Designing a minibinder against the Escherichia coli repressor MprA

The binder covered a long, mostly helical surface of the transcriptional repressor MprA from Escherichia coli O157:H7. This surface ran from a hydrophobic patch bordered by arginines near the N-terminus, along a helix of mixed polarity, to a cluster of threonine, asparagine and isoleucine. All structures and outcomes described here were predicted computationally, not measured.

Target sequence: MDSSFTPIEQMLKFRASRHEDFPYQEILLTRLCMHMQSKLLENRNKMLKAQGINETLFMALITLESQENHSIQPSELSCALGSSRTNATRIADELEKRGWIERRESDNDRRCLHLQLTEKGHEFLREVLPPQHNCLHQLWSALSTTEKDQLEQITRKLLSRLDQMEQDGVVLEAMS

Starting binder, 63 residues: SDEEDDKLFDELMDKHPDLEKKIVELLLDEMSGLNPEKVEELKKEVKKMRDEVAELIQKIINK

Structure prediction before any mutation:
């Protein structure tokens, strides 16, 4: 997949050698950040597929596990995931089909259904979380503690600048 | 032909970030699992955009 970035970098260097005012490093850094985002997403997607899940189902399970009594109303799940009620119903249906949740009537209101995390759902999370954490560890161990601290600081600084640019109506366009 | 080289470079630098953005869109929709028809459409679009970028790169290298 990713020797595809090398030609872009070489062409940026070529343009910089011919044009004095070419913002080489700023464009390179922007493209590197975009490329790293797609690589991180691709890696995560491959991991989730190998584990038989997608991000939405995974986040729903994590949300349920984080709740008191590992139980949530469907409307609360919709809110927590930022999904429509229709999508939350589809998510709950798939989770129930896999045996990771069950629908139960509330003791206090029989018209109100709760989504309950099952033991099978708990066991699934215990199986998939360590490999996910290990994958993150393998990636970020490429950096020293100092480098990770600096990267966090730099990234937060740039995010703040992007927030300010958005407030000011400045749009980050493709650079040439 | 420096003007032709600059034109090809400008076209590539315009299209490459569009490709990266479309790849992110594809991956996010694929990871959500909510829009399988949109995912298939995005795969076709990404393939087309990859081919266009690869063709531009090849034209520049062959000069």
């Amino acid at each position: 997949m990713d020797s595809s970035f090398t030609p872009i970098e070489q062409m940026l260097k070529f343009r910089a050698s011919r044009h004095e005012d070419f913002p080489y490093q700023e464009i390179l850094l922007t493209r590197l950040c975009m490329h790293m985002q797609s690589k991180l997403l691709e890696n995560r997607n491959k991991m989730l597929k190998a584990q038989g899940i997608n991000e939405t189902l995974f986040m729903a399970l994590i949300t349920l596990e984080s709740q008191e009594n590992h139980s949530i109303q469907p409307s609360e799940l919709s809110c927590a995931l930022g999904s429509s009620r229709t999508n939350a119903t589809r998510i709950a249906d798939e989770l129930e089909k896999r045996g990771w949740i069950e629908r139960r009537e509330s003791d206090n209101d029989r018209r109100c259904l709760h989504l309950q995390l099952t033991e099978k759902g708990h066991e699934f999370l215990r199986e998939v979380l360590p490999p996910q954490h290990n994958c993150l560890h393998q990636l970020w161990s490429a950096l020293s503690t100092t480098e990770k601290d600096q990267l966090e600081q730099i990234t937060r600084k740039l995010l703040s600048r992007l927030d300010q640019m958005e407030q000011d109506g400045v749009v980050l366009e493709a650079m040439s | 032909s420096d003007e032709e080289d600059d034109k090809l470079f400008d076209e590539l630098m315009d299209k490459h970030p569009d490709l990266e953005k479309k790849i992110v869109e594809l991956l996010l929709d694929e990871m959500s699992g909510l829009n399988p028809e949109k995912v298939e459409e995005l795969k076709k679009e990404v393939k087309k955009m990859r081919d266009e970028v690869a063709e531009l790169i090849q034209k520049i290298i062959n000069k």

The binder's first helix made most of the contacts, with others from the following loop and second helix. Each variant was made from and compared with the baseline, the best design up to that point.

L34F was computed to be probably unfavorable and was not kept. In the binder's loop, Leu34 had rested against target Asn87 and Ile91, with a backbone hydrogen bond to Arg90. The variant could not be placed reliably, leaving the cause unclear.

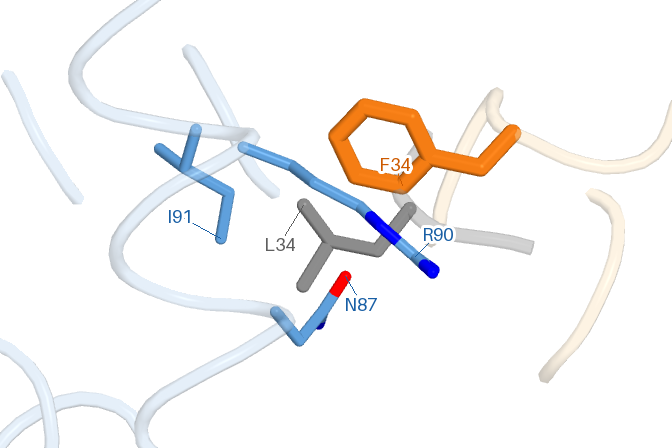
L34F, with the old side chain gray, the new one orange, and target Asn87, Arg90 and Ile91 blue. Only one of the repeated predictions is pictured each time, with dashes for its possible hydrogen bonds; only those that persist from model to model count as bonds in the text.

With M13K+H16Y+M31D+S32Q, the modelled interaction got far weaker, and no dependable pose emerged. Binder Met13 and His16 had shared target Ile8, while binder Met31 and Ser32 lay by target Leu41, Glu55 and Thr56. Replacing both methionines with charged residues may have spoiled hydrophobic packing, though no mutation was isolated.

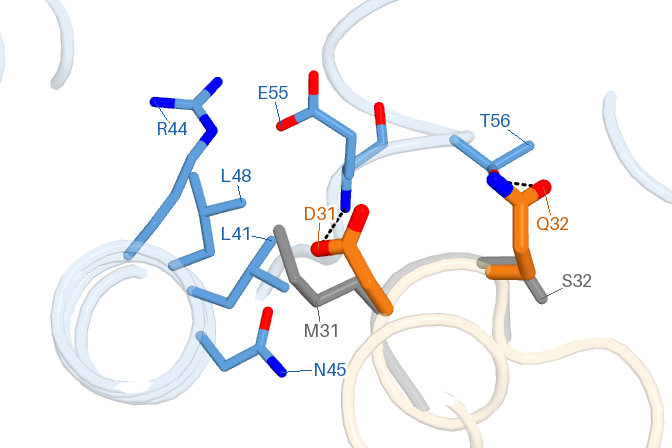
M31D and S32Q near target Leu41, Arg44, Glu55 and Thr56.

The predicted effect of S32T was negative. Binder Ser32 had made a backbone hydrogen bond to target Thr56, and the variant's placement was uncertain. Threonine's branched side chain may have fitted this end of the helix poorly.

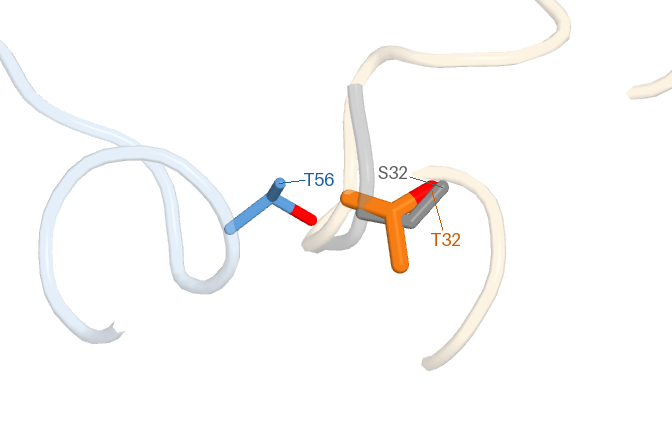
S32T beside target Thr56.

L12G+M13F+K21Q+I57A was computed to be strongly unfavorable. The original residues had covered target Pro7, Ile8, Met11, Leu12 and Met34, and no credible complex remained. Glycine and alanine offered less hydrophobic surface, and glycine may also have loosened the first helix.

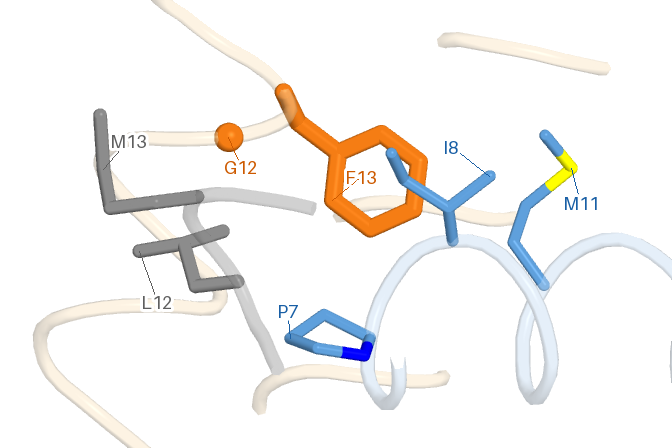
M13F and L12G near target Pro7, Ile8 and Met11, with the old binder laid onto the new pose.

P17A made the modelled interaction stronger and became the baseline. Binder Pro17 had leaned on target Arg31, whereas alanine only grazed Arg31 and Met34; binder Met13 now packed against that arginine. Because proline interrupts helical hydrogen bonding, the gain plausibly came from a more regular first helix.

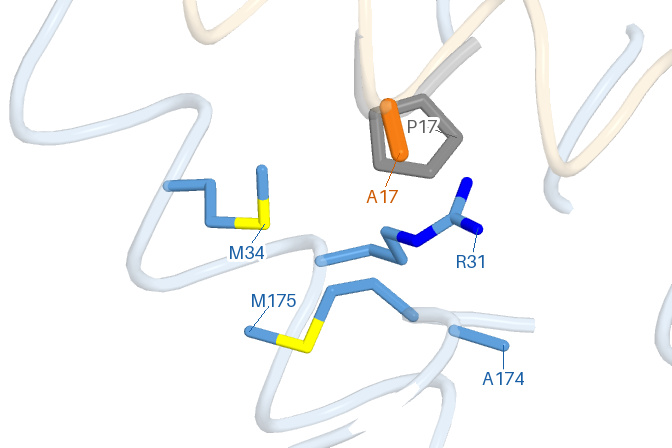
P17A beside target Arg31 and Met34.

K21M was computed to be neutral, so the baseline stood. Both lysine and methionine merely brushed target Met34 from the first helix, suggesting that a hydrophobic side chain had little to gain there.

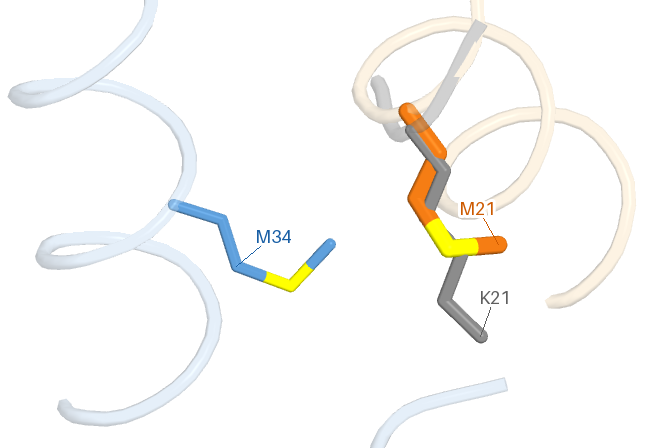
K21M beside target Met34.

For F9V+M13H+A17H+M31H, the predicted effect was strongly negative, with no trustworthy pose. Binder Phe9 and Met13 had covered the target's N-terminal patch, and binder Met31 had lain across target Leu41, Arg44, Asn45 and Glu55. Smaller or more polar replacements likely eroded packing at both ends of the interface.

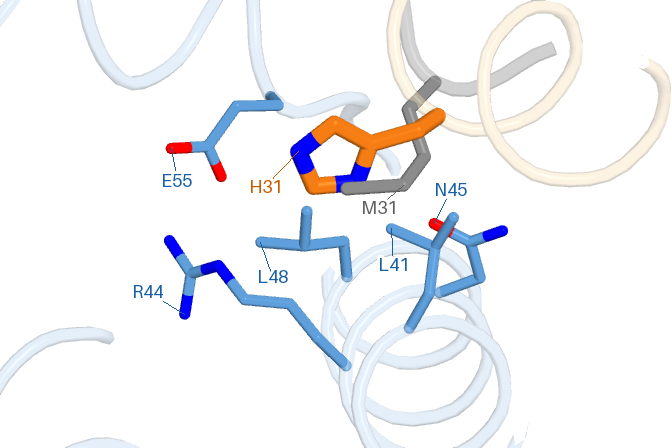
M31H among target Leu41, Arg44, Asn45 and Glu55.

A17Y left the modelled interaction about the same and was not retained. Tyrosine packed against target Arg31 and Met34, which alanine had scarcely reached. However, binder Met13 stopped packing against target Arg31, and binder Phe9 lost target Met11, so gains and losses may have cancelled.

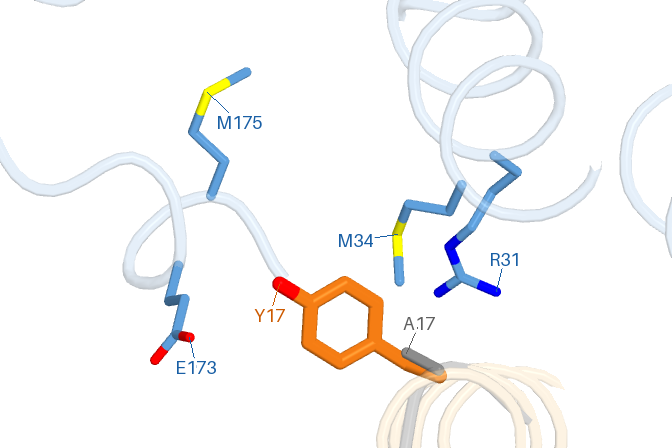
A17Y near target Arg31, Met34 and Glu173.

D18E had essentially no predicted effect and was set aside. Neither acid at this first-helix position held a lasting contact with the target, consistent with a site outside the interface.

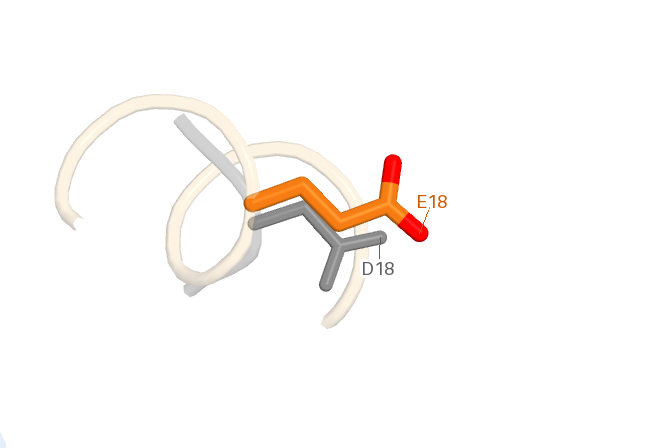
D18E, with no target residue close enough to be drawn.

The modelled interaction got weaker with M13F+H16F. Binder residue 13 traded target Ile8 for Met11 and lost its backbone hydrogen bond to Arg31, while binder Phe16 spread over target Pro7, Ile8 and Met11. Farther along, binder Glu20 lost its hydrogen bond to target Ser38 and formed a salt bridge with Arg31. The two rings may have nudged the helix out of position.

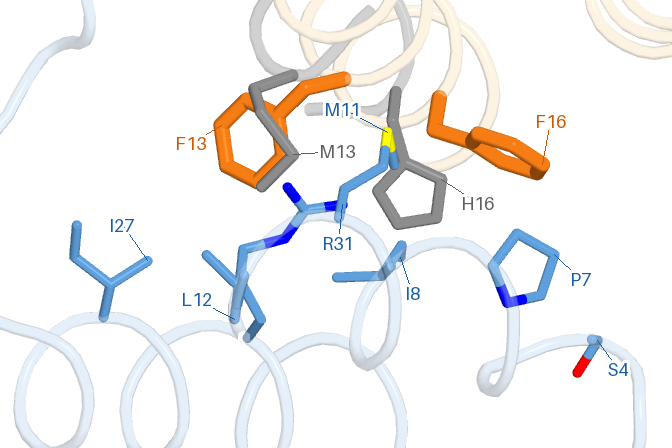
M13F and H16F near target Pro7, Ile8, Met11 and Arg31.

M13F+H16F+E20D+I57L was computed to be unfavorable. Binder Glu20 had hydrogen-bonded to target His35 and Ser38, but the shorter aspartate paired with Arg31 instead. Binder Leu57 hardly reached target Pro7, and binder Val24 lost target Gln37 and Leu41, suggesting a looser fit at the center.

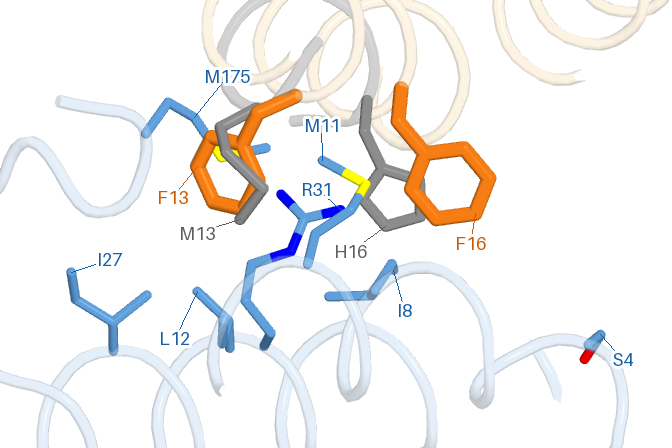
M13F and H16F near target Ile8, Leu12, Arg31 and Met175.

The predicted effect of H16F+A17F was negligible, and the baseline stayed. Binder Phe16 added target Pro7, and binder Phe17 settled against target Arg31 and Met34. Perhaps offsetting this, binder Met13 lost target Arg31 and binder Leu12 lost target Ile8.

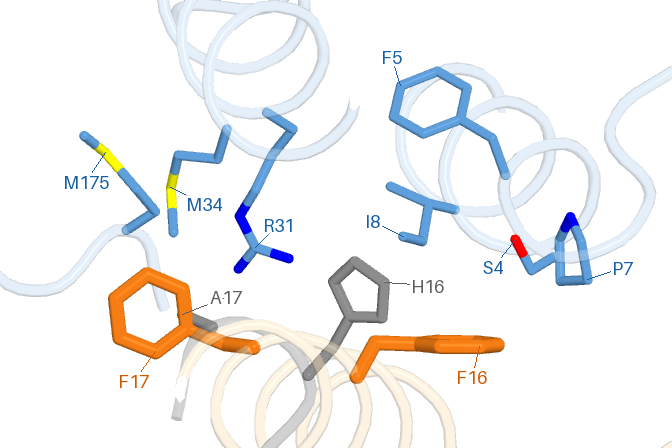
H16F and A17F near target Pro7, Ile8, Arg31 and Met34.

M13Y was computed to be about neutral and was not adopted. Tyrosine still packed against target Leu12 and Arg31 and reached Met11 and Ile27, but gave up Ile8 and the backbone hydrogen bond. The patch apparently had room for a ring without rewarding it.

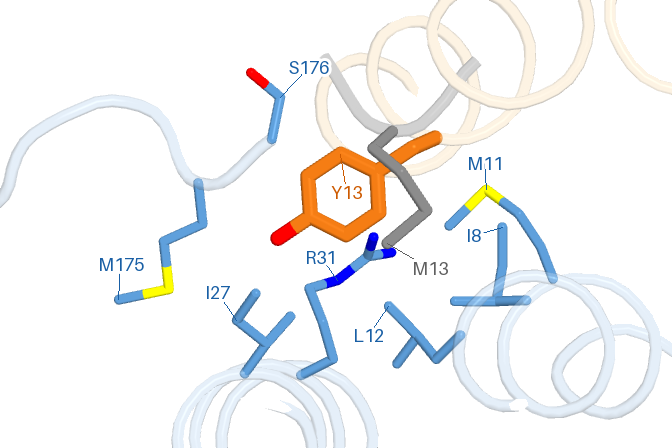
M13Y among target Met11, Leu12, Ile27 and Arg31.

A17L+L27H had a negative predicted effect. Binder Leu17 packed against target Arg31, Met34 and Met175, while binder His27 kept target Leu41 and Glu42 and added a hydrogen bond to Asn45. These gains did not explain the result, although the distant salt bridge from binder Asp2 to target Arg18 disappeared.

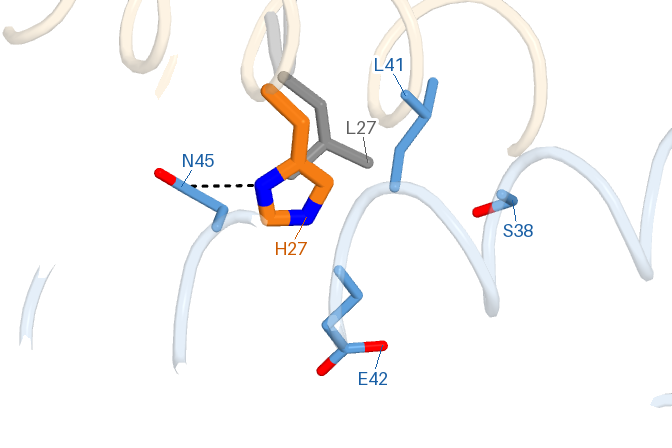
L27H beside target Leu41, Glu42 and Asn45.

With R50A+L56M, the modelled interaction got slightly stronger, and both mutations joined P17A in the baseline. Neither second-helix position engaged the target steadily before or after, so the contacts offered no explanation.

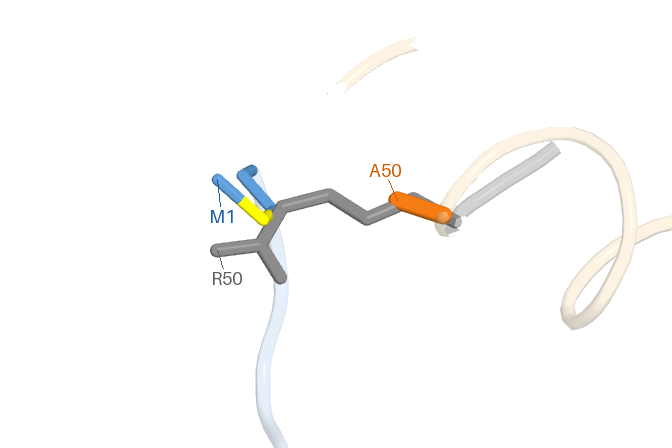
R50A with target Met1.

L12A+K21Q+L34F+D51K was computed to be favorable and became the baseline. Binder Phe34 kept leucine's contacts with target Asn87 and Ile91 and added Thr56. Binder Ala12 only skimmed target Met11, where leucine had packed, while binder Ile57 and Ile61 gained target Met11 and Pro7, respectively. The binder's Gln21 and Lys51 made no lasting contact. Fuller packing by the loop and second helix may have helped, but L34F alone had probably been unfavorable in the starting design, so the credit belonged to the combination.

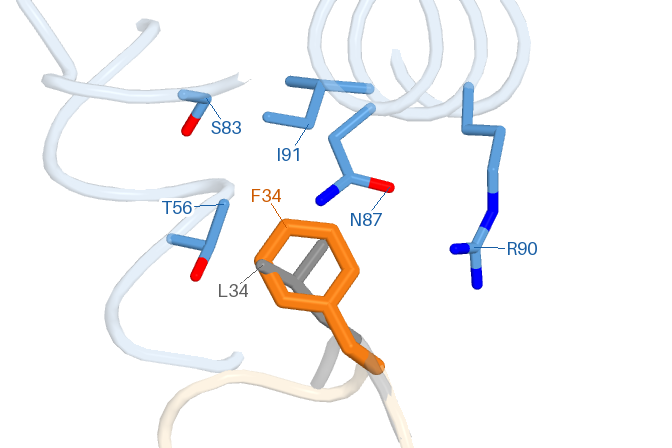
L34F near target Thr56, Asn87 and Ile91.

D6Y+M13D+E20Y+I57Y made the modelled interaction far weaker, leaving no reliable placement. Binder Asp6 had formed salt bridges with target Arg15 and Arg18, and binder Glu20 had hydrogen-bonded to target His35 and Ser38. Losing these acids could have hurt, as could putting a charge and a bulky ring where binder Met13 and Ile57 had met the hydrophobic patch.

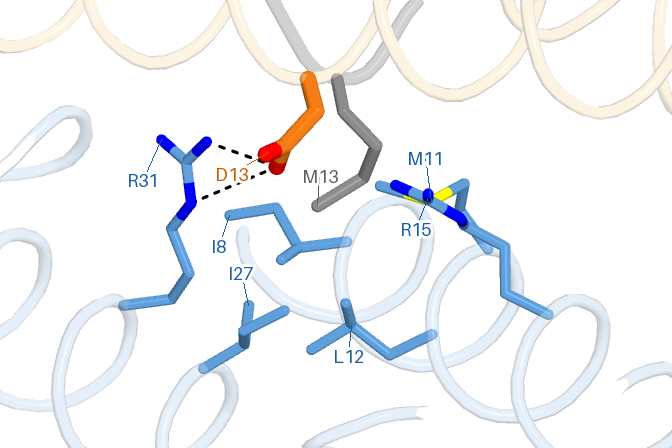
M13D among target Ile8, Met11, Leu12 and Arg31.

M13F+K15E+H16Y+E52D had no appreciable predicted effect and was not carried forward. Binder Phe13 exchanged target Met11 for Ile27 and lost the backbone hydrogen bond to Arg31. Binder Tyr16 kept target Ile8, and binder positions 15 and 52 stayed clear of the interface. The rings seemed to replace existing packing without improving it.

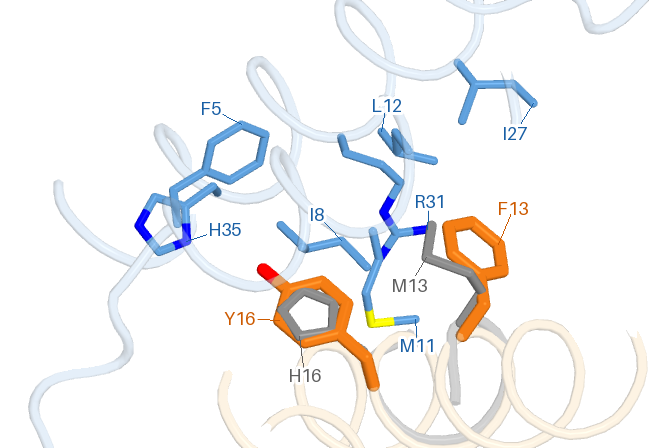
M13F and H16Y near target Ile8, Leu12, Ile27 and Arg31.

D18E, tried on this later baseline, left the modelled interaction essentially unchanged and was not kept. Contacts shifted elsewhere, but binder residue 18 again had no steady partner on the target.

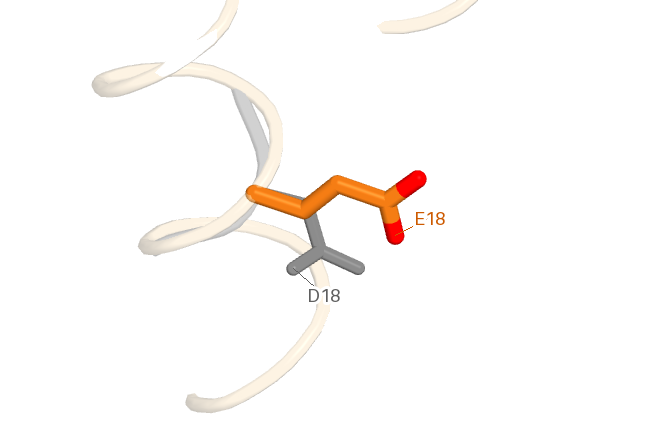
D18E, with no target residue near enough to show.

The best design carried L12A+P17A+K21Q+L34F+R50A+D51K+L56M. Its modelled interaction was far stronger than the starting design's, and its interface was predicted with moderate confidence.

Final binder: SDEEDDKLFDEAMDKHADLEQKIVELLLDEMSGFNPEKVEELKKEVKKMAKEVAEMIQKIINK

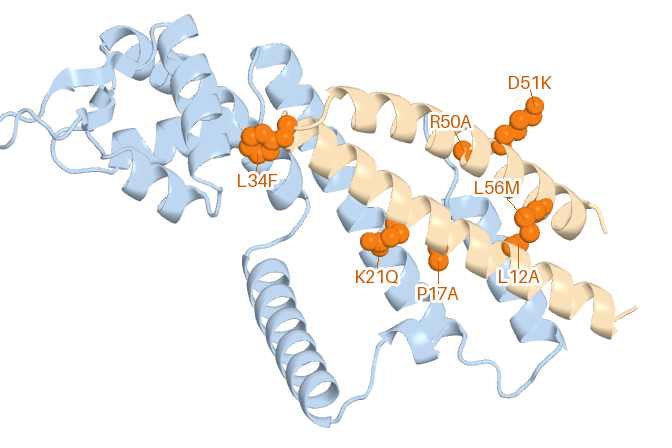
The final complex, with the target pale blue, the binder pale orange and side chains that differ from the start as orange spheres.

The predictions favored a long helix matched to each stretch of MprA. Binder Asp2, Asp5, Asp6 and Asp10 supplied acids for target Arg15 and Arg18. The target's patch of Pro7, Ile8, Met11 and Leu12 took hydrophobic side chains from binder Phe9 and Met13, backed by Ile57, Ile60 and Ile61 on the second helix. At the center, binder Glu20 had the reach to hydrogen-bond with target His35 and Ser38, and the binder's nonpolar Val24, Leu27, Leu28 and Met31 surrounded target Leu41. Several of these positions were never varied alone, so their roles were inferred from contacts.

Within the binder, the predictions preferred alanine to proline at 17 and serine to threonine at 32, and favored Phe34 only alongside other mutations. Aromatic replacements at 13, 16 and 17 brought no computed gain. The predictions went against variants with phenylalanine at both 13 and 16, and against combinations that replaced Glu20 or put a charged residue or histidine in place of Met13 or Met31.